# Designing a minibinder against a copper(I)-binding protein

The target is a copper(I)-binding protein from Sphingomonadaceae.

Target sequence: MRFPITAAIASIALFACSSAEEAAPLETVENAWVRLPAVDGRPAAAYFMLNGGEAGDTLLAVDSERVATIELHETTMEDGVMRMRPIMSADVPAGETVAFEPGGRHAMLFGIDPEITPGTSVSLNFRFDSGRDVSVDAVTIAAGGDAPFEAAQPE

Starting binder sequence: PPFFELEIDEEKNKKLLKEEGFEEKLEAFMIFLYSVFREVAEKGIVLSEEEREKKQEKLTKEFIKGLRKQ

Predicted structure:
Amino acid sequence: MRFPITAAIASIALFACSSAEEAAPLETVENAWVRLPAVDGRPAAAYFMLNGGEAGDTLLAVDSERVATIELHETTMEDGVMRMRPIMSADVPAGETVAFEPGGRHAMLFGIDPEITPGTSVSLNFRFDSGRDVSVDAVTIAAGGDAPFEAAQPE
Amino acid sequence: PPFFELEIDEEKNKKLLKEEGFEEKLEAFMIFLYSVFREVAEKGIVLSEEEREKKQEKLTKEFIKGLRKQ
Repeated sequence: MRFPITAAIASIALFACSSAEEAAPLETVENAWVRLPAVDGRPAAAYFMLNGGEAGDTLLAVDSERVATIELHETTMEDGVMRMRPIMSADVPAGETVAFEPGGRHAMLFGIDPEITPGTSVSLNFRFDSGRDVSVDAVTIAAGGDAPFEAAQPE
Repeated sequence: PPFFELEIDEEKNKKLLKEEGFEEKLEAFMIFLYSVFREVAEKGIVLSEEEREKKQEKLTKEFIKGLRKQ
């Protein structure tokens, strides 16, 4: 759903509108958020959007000083069966956006600092195969709260 | 199998399945459930297949019951 930028072409020079042909580069990580656990001591889940940029990349790990261990997982739902499995990495092809959102991929956060309260931020660091490290602040919500961002794809 | 899976009775829960946010709550429950079994394994406790299934079924019934009371 975050394919909003590619429509802007071109002919603007003819009308003395000298806008750049391309929108500003997308952030590598956008819309990061964390669902806090309902039971202290259980994992939280993090969700976010990854943008591959010109070269693409591969997400290898997510870390935080406020979280003991973070694992990447993938969820599927079919015919009343929900399945979840660990994944070791996530590819983000050049020019593409990959969503980690409920019902799909997520980061499972073990040992999140119990002093973190809903509505505050937790810093997440994203490490990529290219050698990039990207830190963002993720908004936290209570276990029963609504997701703070719209889903990437319509039904 | 590399999957951790949970089956939801679609007929019995069709109203819940249509509610906005149900898939998110179900996934949050899956994450909780996965952590329960991971904790069991980390403590060195070996459950038979039957014991594992019964534990999962009990927790799943409690989860569904909790949603219906909201």

Nothing here is measured in a laboratory; every structure and every effect on binding is a model's prediction.

## The second and third helices

Problem: In round 1, is the binder with E to Q at position 27 predicted to bind more tightly than the starting baseline?

Solution: No, predicted binding is essentially unchanged, and E27 stays. On the binder's second helix, E27 hydrogen-bonds to target Y47, T75 and the G103 backbone. Glutamine, similarly shaped but neutral, keeps these bonds and adds others to target H106 and G104, suggesting that the negative charge is dispensable.

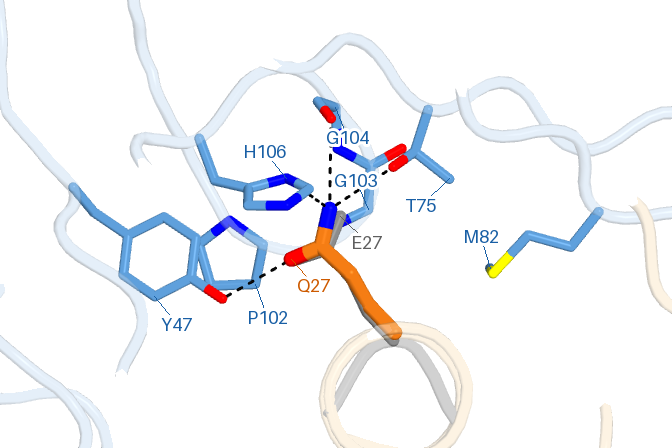
E to Q at position 27, with the old side chain gray, the new one orange, and target residues including Y47, T75 and H106 blue. Dashes in these pictures mark polar contacts in a single prediction; only those that persist from model to model count as bonds in the text.

Problem: In round 2, how would T to F at position 60 change the interaction with the target?

Solution: It would strengthen it greatly, by prediction, and F60 joins the baseline. Neither residue at this third-helix site contacts the target steadily, yet the binder shifts. Its strand changes register, the alignment of its backbone with the target's: binder L6 replaces F4 in hydrogen-bonding to target M84, while binder E5 and E7 settle against target R85 and R83. Phenylalanine may act indirectly, by altering the binder's internal packing.

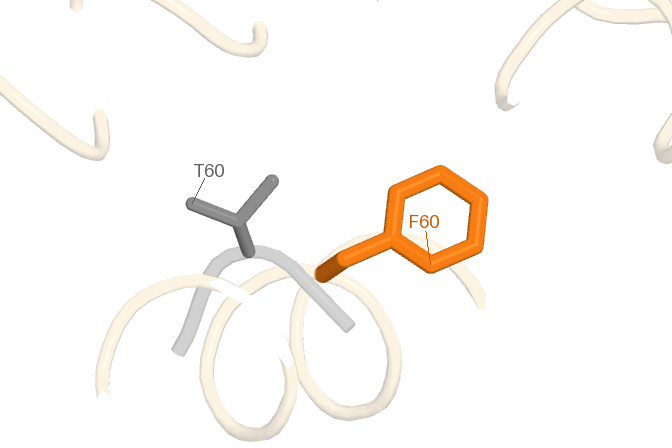
T to F at position 60, with the old binder overlaid on the new pose and no target residue near enough to draw.

Problem: In round 3, should I prioritize A to M at position 28 when choosing binders to make?

Solution: No, deprioritize it; predicted binding falls sharply. The binder's A28, on the second helix, only grazes target R35, whereas methionine presses against target R35 and A45. The strand returns to its starting register, so the added bulk may be displacing the binder.

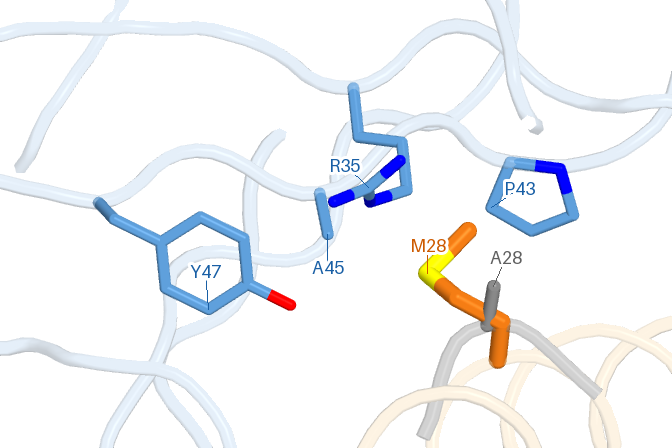
A to M at position 28, beside target R35, P43, A45 and Y47.

## The strand, central helix and tail

Problem: For round 4, what change in predicted affinity results from I to M at position 8?

Solution: Predicted affinity falls steeply, so I8 stays. This strand residue pairs its backbone with target M82. Methionine instead leans on target M77, and the flanking backbone bonds from binder L6 and E10 disappear too. Isoleucine branches close to the backbone and favors strands, which may help maintain the pairing.

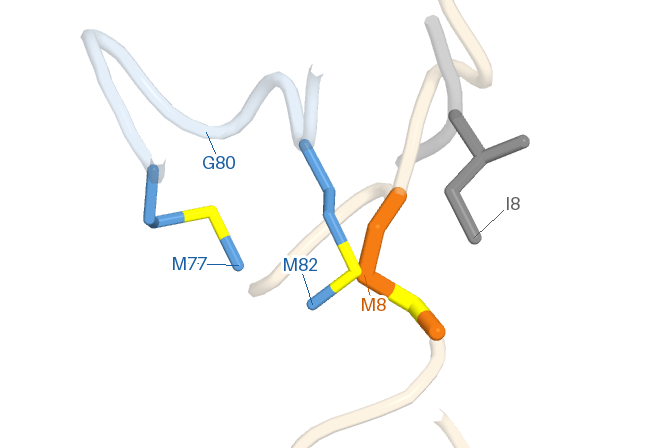
I to M at position 8 near target M77, G80 and M82, with the old binder overlaid on the new pose.

Problem: In round 5, might the variant with E to K at position 27 be expected to bind more poorly?

Solution: Yes, much poorer binding is expected, and the mutation is dropped. Lysine trades glutamate's hydrogen bonds to target Y47, T75 and G103 for bonds to G104 and H106, and the binder's strand slips back to its starting register. A longer, positive side chain may fit this site poorly in the baseline pose.

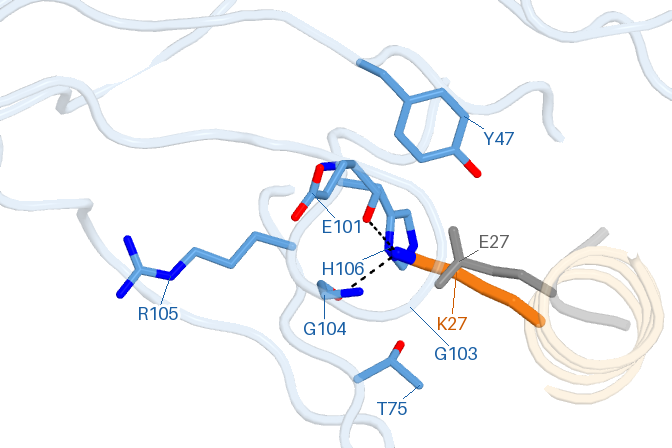
E to K at position 27, among target Y47, T75, G103, G104 and H106.

Problem: In round 6, could Q to N at position 70 give the binder a tighter predicted hold?

Solution: No, the predicted hold stays similar, and Q70 remains. At the binder's tail, glutamine hydrogen-bonds to the backbone of target P37 and A143; the shorter asparagine merely brushes target A142. Those bonds may matter little, or a new salt bridge from binder E5 to target R85 may compensate.

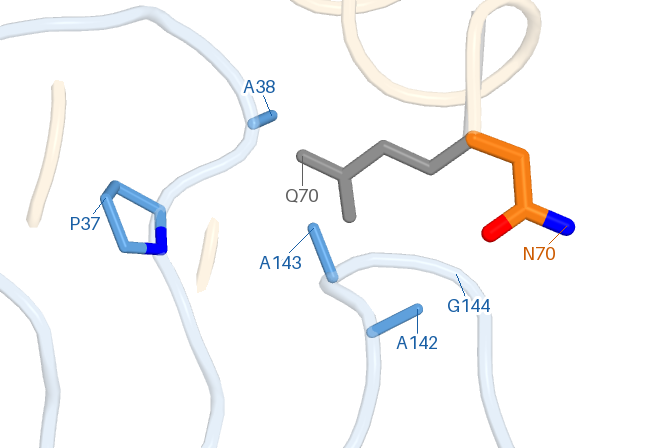
Q to N at position 70, near target P37, A142 and A143.

## The helical face and the end of the strand

Problem: In round 7, does Y to M at position 34 give tighter modelled binding than the baseline?

Solution: No; modelled binding is far weaker, and Y34 stays. From the second helix, both side chains touch target H73, M84 and M108, but with methionine the binder's strand reverts to its starting register. The local contacts do not explain the loss, though a rigid ring may seat the helix better than a flexible chain.

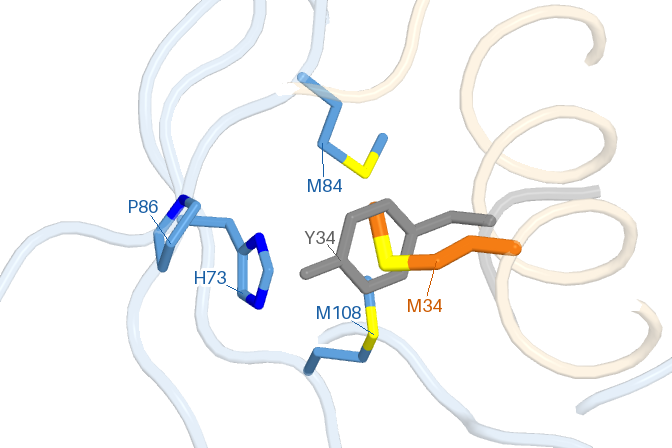
Y to M at position 34, beside target H73, M84, P86 and M108.

Problem: In round 8, how would E to D at position 10 change the interaction?

Solution: It is predicted to weaken it greatly, so the baseline stands. Binder E10, in the first helix just past the strand, rests on target M77 and M82 and shares a backbone hydrogen bond with G80. Aspartate makes no lasting target contact, and the starting register returns. Since it keeps the charge but is one carbon shorter, reach and packing surface probably matter here.

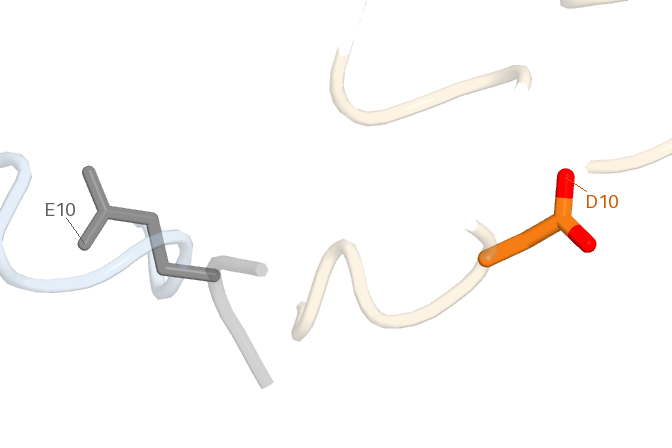
E to D at position 10, with the old binder overlaid on the new pose and no target residue near enough to draw.

Problem: In round 9, should I prioritize E to R at position 27?

Solution: No, set it aside; computed binding drops heavily. Arginine lies against target T75, M82, P102 and G103 without any of glutamate's hydrogen bonds, and the binder's strand slides back. As with lysine, a long, positive side chain seems hard to accommodate.

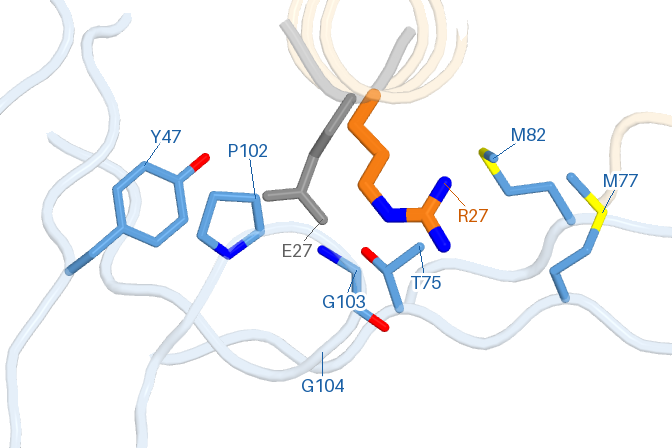
E to R at position 27, among target Y47, T75, M82, P102 and G103.

Problem: For round 10, what happens to predicted affinity with S to W at position 35?

Solution: Predicted affinity falls a long way, and S35 stays. This small second-helix residue sits against target P43. Tryptophan also reaches target R42 and F110, but the binder moves into its starting register. As at position 28, extra bulk appears to cost more than the added contact repays.

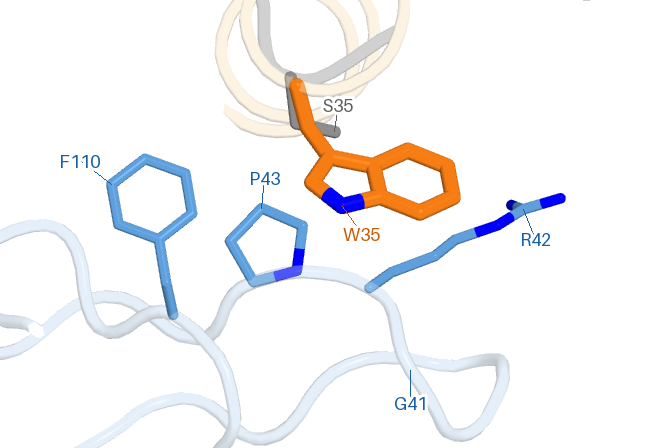
S to W at position 35, beside target G41, R42, P43 and F110.

Problem: In round 11, might Y to W at position 34 be expected to make binding poorer?

Solution: Yes, far poorer binding is expected, so tyrosine is retained. Tryptophan keeps contact with target H73 and M108 but exchanges M84 for P86 and F110, and the binder's strand again slips. Together with the methionine result, this suggests that the patch suits tyrosine's particular shape, and that being aromatic or hydrophobic is not enough.

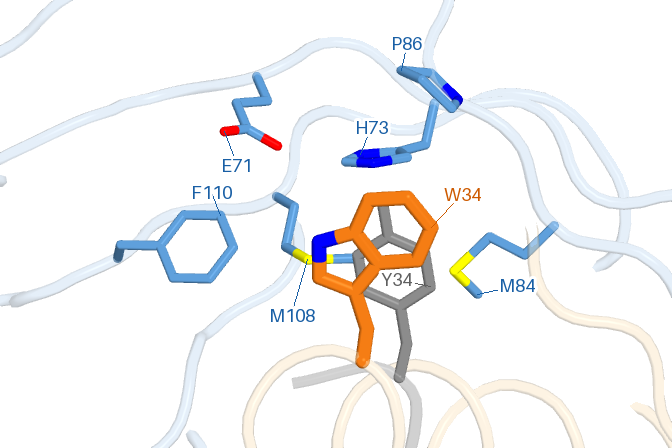
Y to W at position 34, among target H73, M84, P86, M108 and F110.

Problem: In round 12, could E to M at position 27 tighten the binder's predicted hold?

Solution: No, the predicted hold is much looser, and the baseline stands. Methionine touches target T75, M82 and G103, but glutamate's hydrogen bonds vanish and the starting register returns. Methionine is neutral, so positive charge cannot account for every loss at this position.

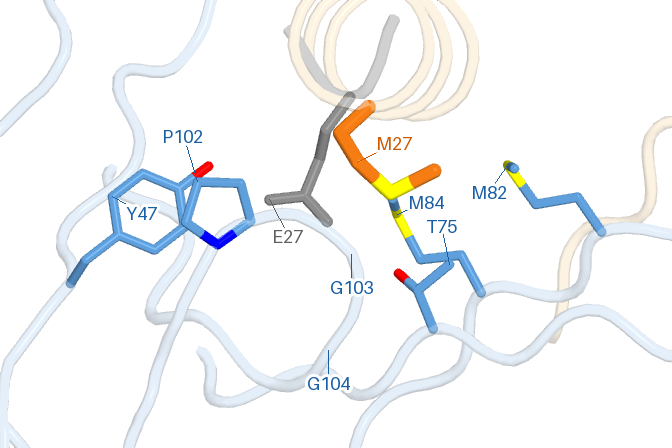
E to M at position 27, near target Y47, T75, M82 and G103.

Problem: In round 13, is the variant with E to T at position 27 computed to bind more tightly than the baseline?

Solution: No; computed binding is much weaker, and E27 stays. Threonine preserves the hydrogen bond to the target's G103 backbone but loses Y47, T75 and P102, while the binder's strand reverts. It may be too short to span the site.

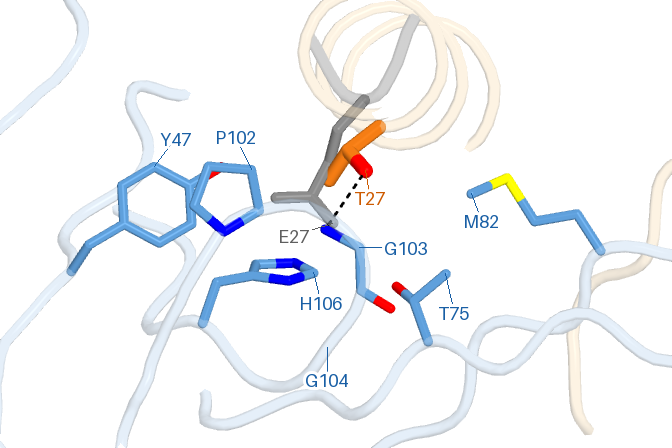
E to T at position 27, near target Y47, T75, P102 and G103.

Problem: In round 14, how would E to Y at position 10 change the interaction?

Solution: It is predicted to strengthen it, and Y10 joins F60 in the baseline. Tyrosine retains glutamate's contacts with target M77 and M82 and its backbone bond to G80, and now also lies against G80. A broad ring plausibly suits these methionines, consistent with the loss on shortening to aspartate. Elsewhere, binder I8 gains packing with target M82 and binder K25 bonds to target G144, while binder Q70 loses its hydrogen bonds.

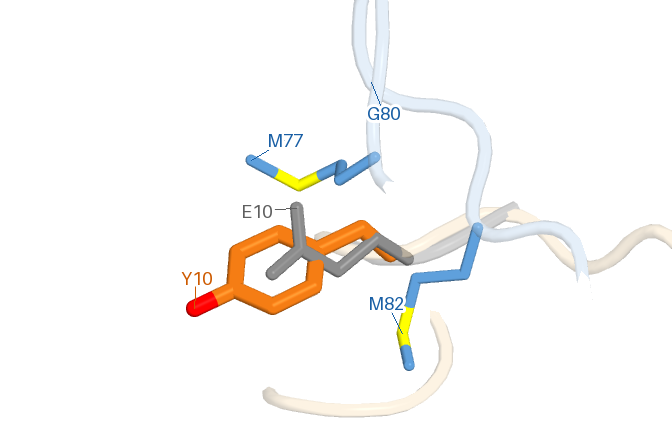
E to Y at position 10, beside target M77, G80 and M82.

## The two ends of the second helix

Problem: In round 15, should I prioritize E to L at position 27?

Solution: There is no particular reason to; predicted binding is about the same, and E27 stays. Leucine replaces glutamate's hydrogen bonds with packing against target T75, M82, P102 and G103, so those bonds appear unnecessary in this baseline. The contacts do not explain why leucine fares better than methionine. Its compact shape may fit, or binder Y10 may now steady the pose, but no variant separates these possibilities.

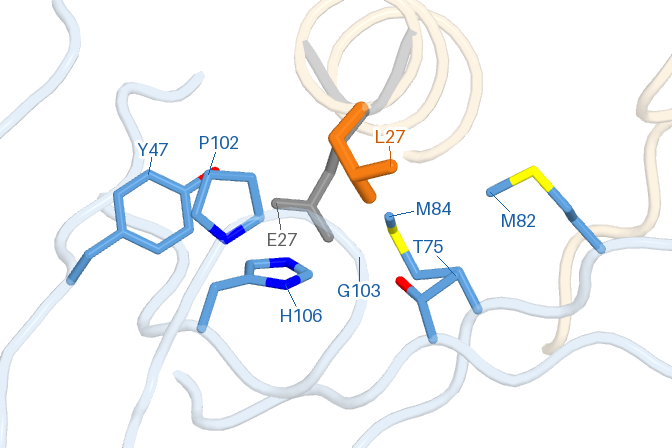
E to L at position 27, among target Y47, T75, M82, P102 and G103.

Problem: For round 16, how does predicted affinity respond to E to Q at position 39?

Solution: Predicted affinity holds steady, and E39 remains. Its salt bridge from the second helix to target R42 becomes a hydrogen bond with glutamine. A neutral polar partner seems to serve this arginine about as well as a charged one.

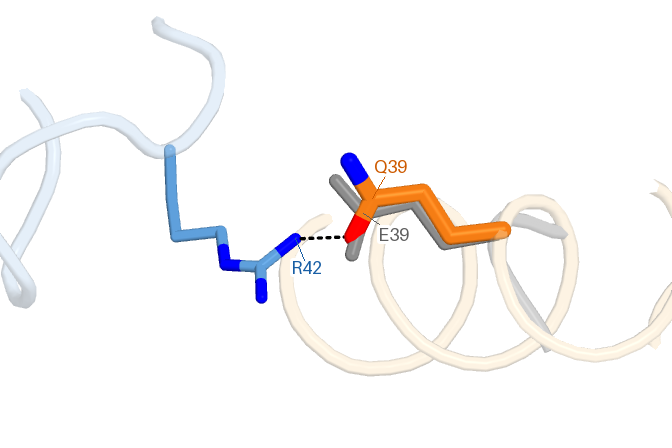
E to Q at position 39, beside target R42.

Problem: In round 17, might the variant with E to D at position 39 be expected to bind more poorly?

Solution: No; binding is expected to be similar, and the baseline is unchanged. The shorter aspartate still forms the salt bridge with target R42, perhaps because the arginine's flexible side chain can adjust.

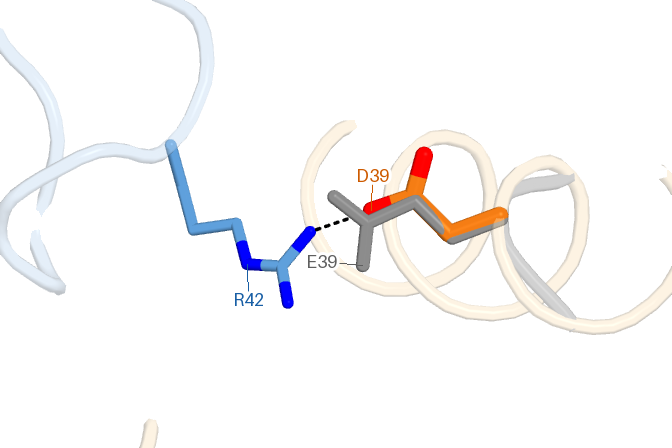
E to D at position 39, beside target R42.

## The whole interface

The best design carries T to F at position 60 and E to Y at position 10. It is predicted to bind far better than the start, and its interface is modelled with confidence.

Final binder sequence: PPFFELEIDYEKNKKLLKEEGFEEKLEAFMIFLYSVFREVAEKGIVLSEEEREKKQEKLFKEFIKGLRKQ

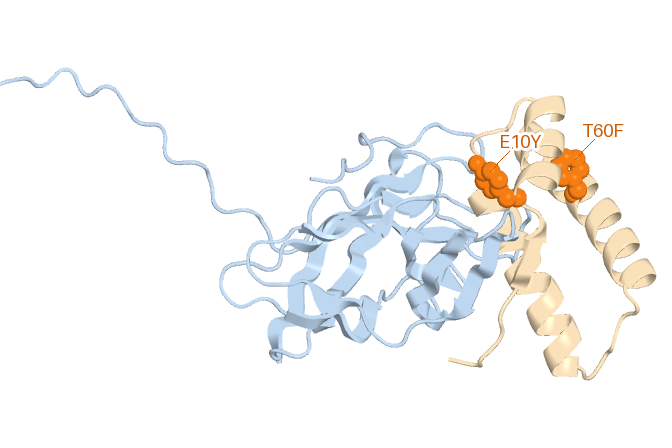
The final complex, with the target pale blue, the binder pale orange and the changed side chains, Y10 and F60, as orange spheres.

The predictions favor a binder whose L6, I8 and Y10 pair backbones with target M84, M82 and G80. Every large loss disrupts this pairing, even when contacts are added elsewhere. Isoleucine is preferred to methionine at position 8, tyrosine at 10 covers target M77 and M82, and phenylalanine at 60 appears to support the arrangement indirectly.

On the binder's second helix, the predictions favor tyrosine at 34 against target H73, M84 and M108, with small residues at 28 and 35. Glutamate is the best-supported choice at 27, although glutamine and leucine each match it in the baseline where they are tried. Position 39 accepts glutamate, aspartate or glutamine opposite target R42, and position 70 tolerates asparagine.

The predictions argue against methionine at 28, tryptophan at 35, either of these at 34, aspartate at 10, and lysine, arginine, methionine or threonine at 27.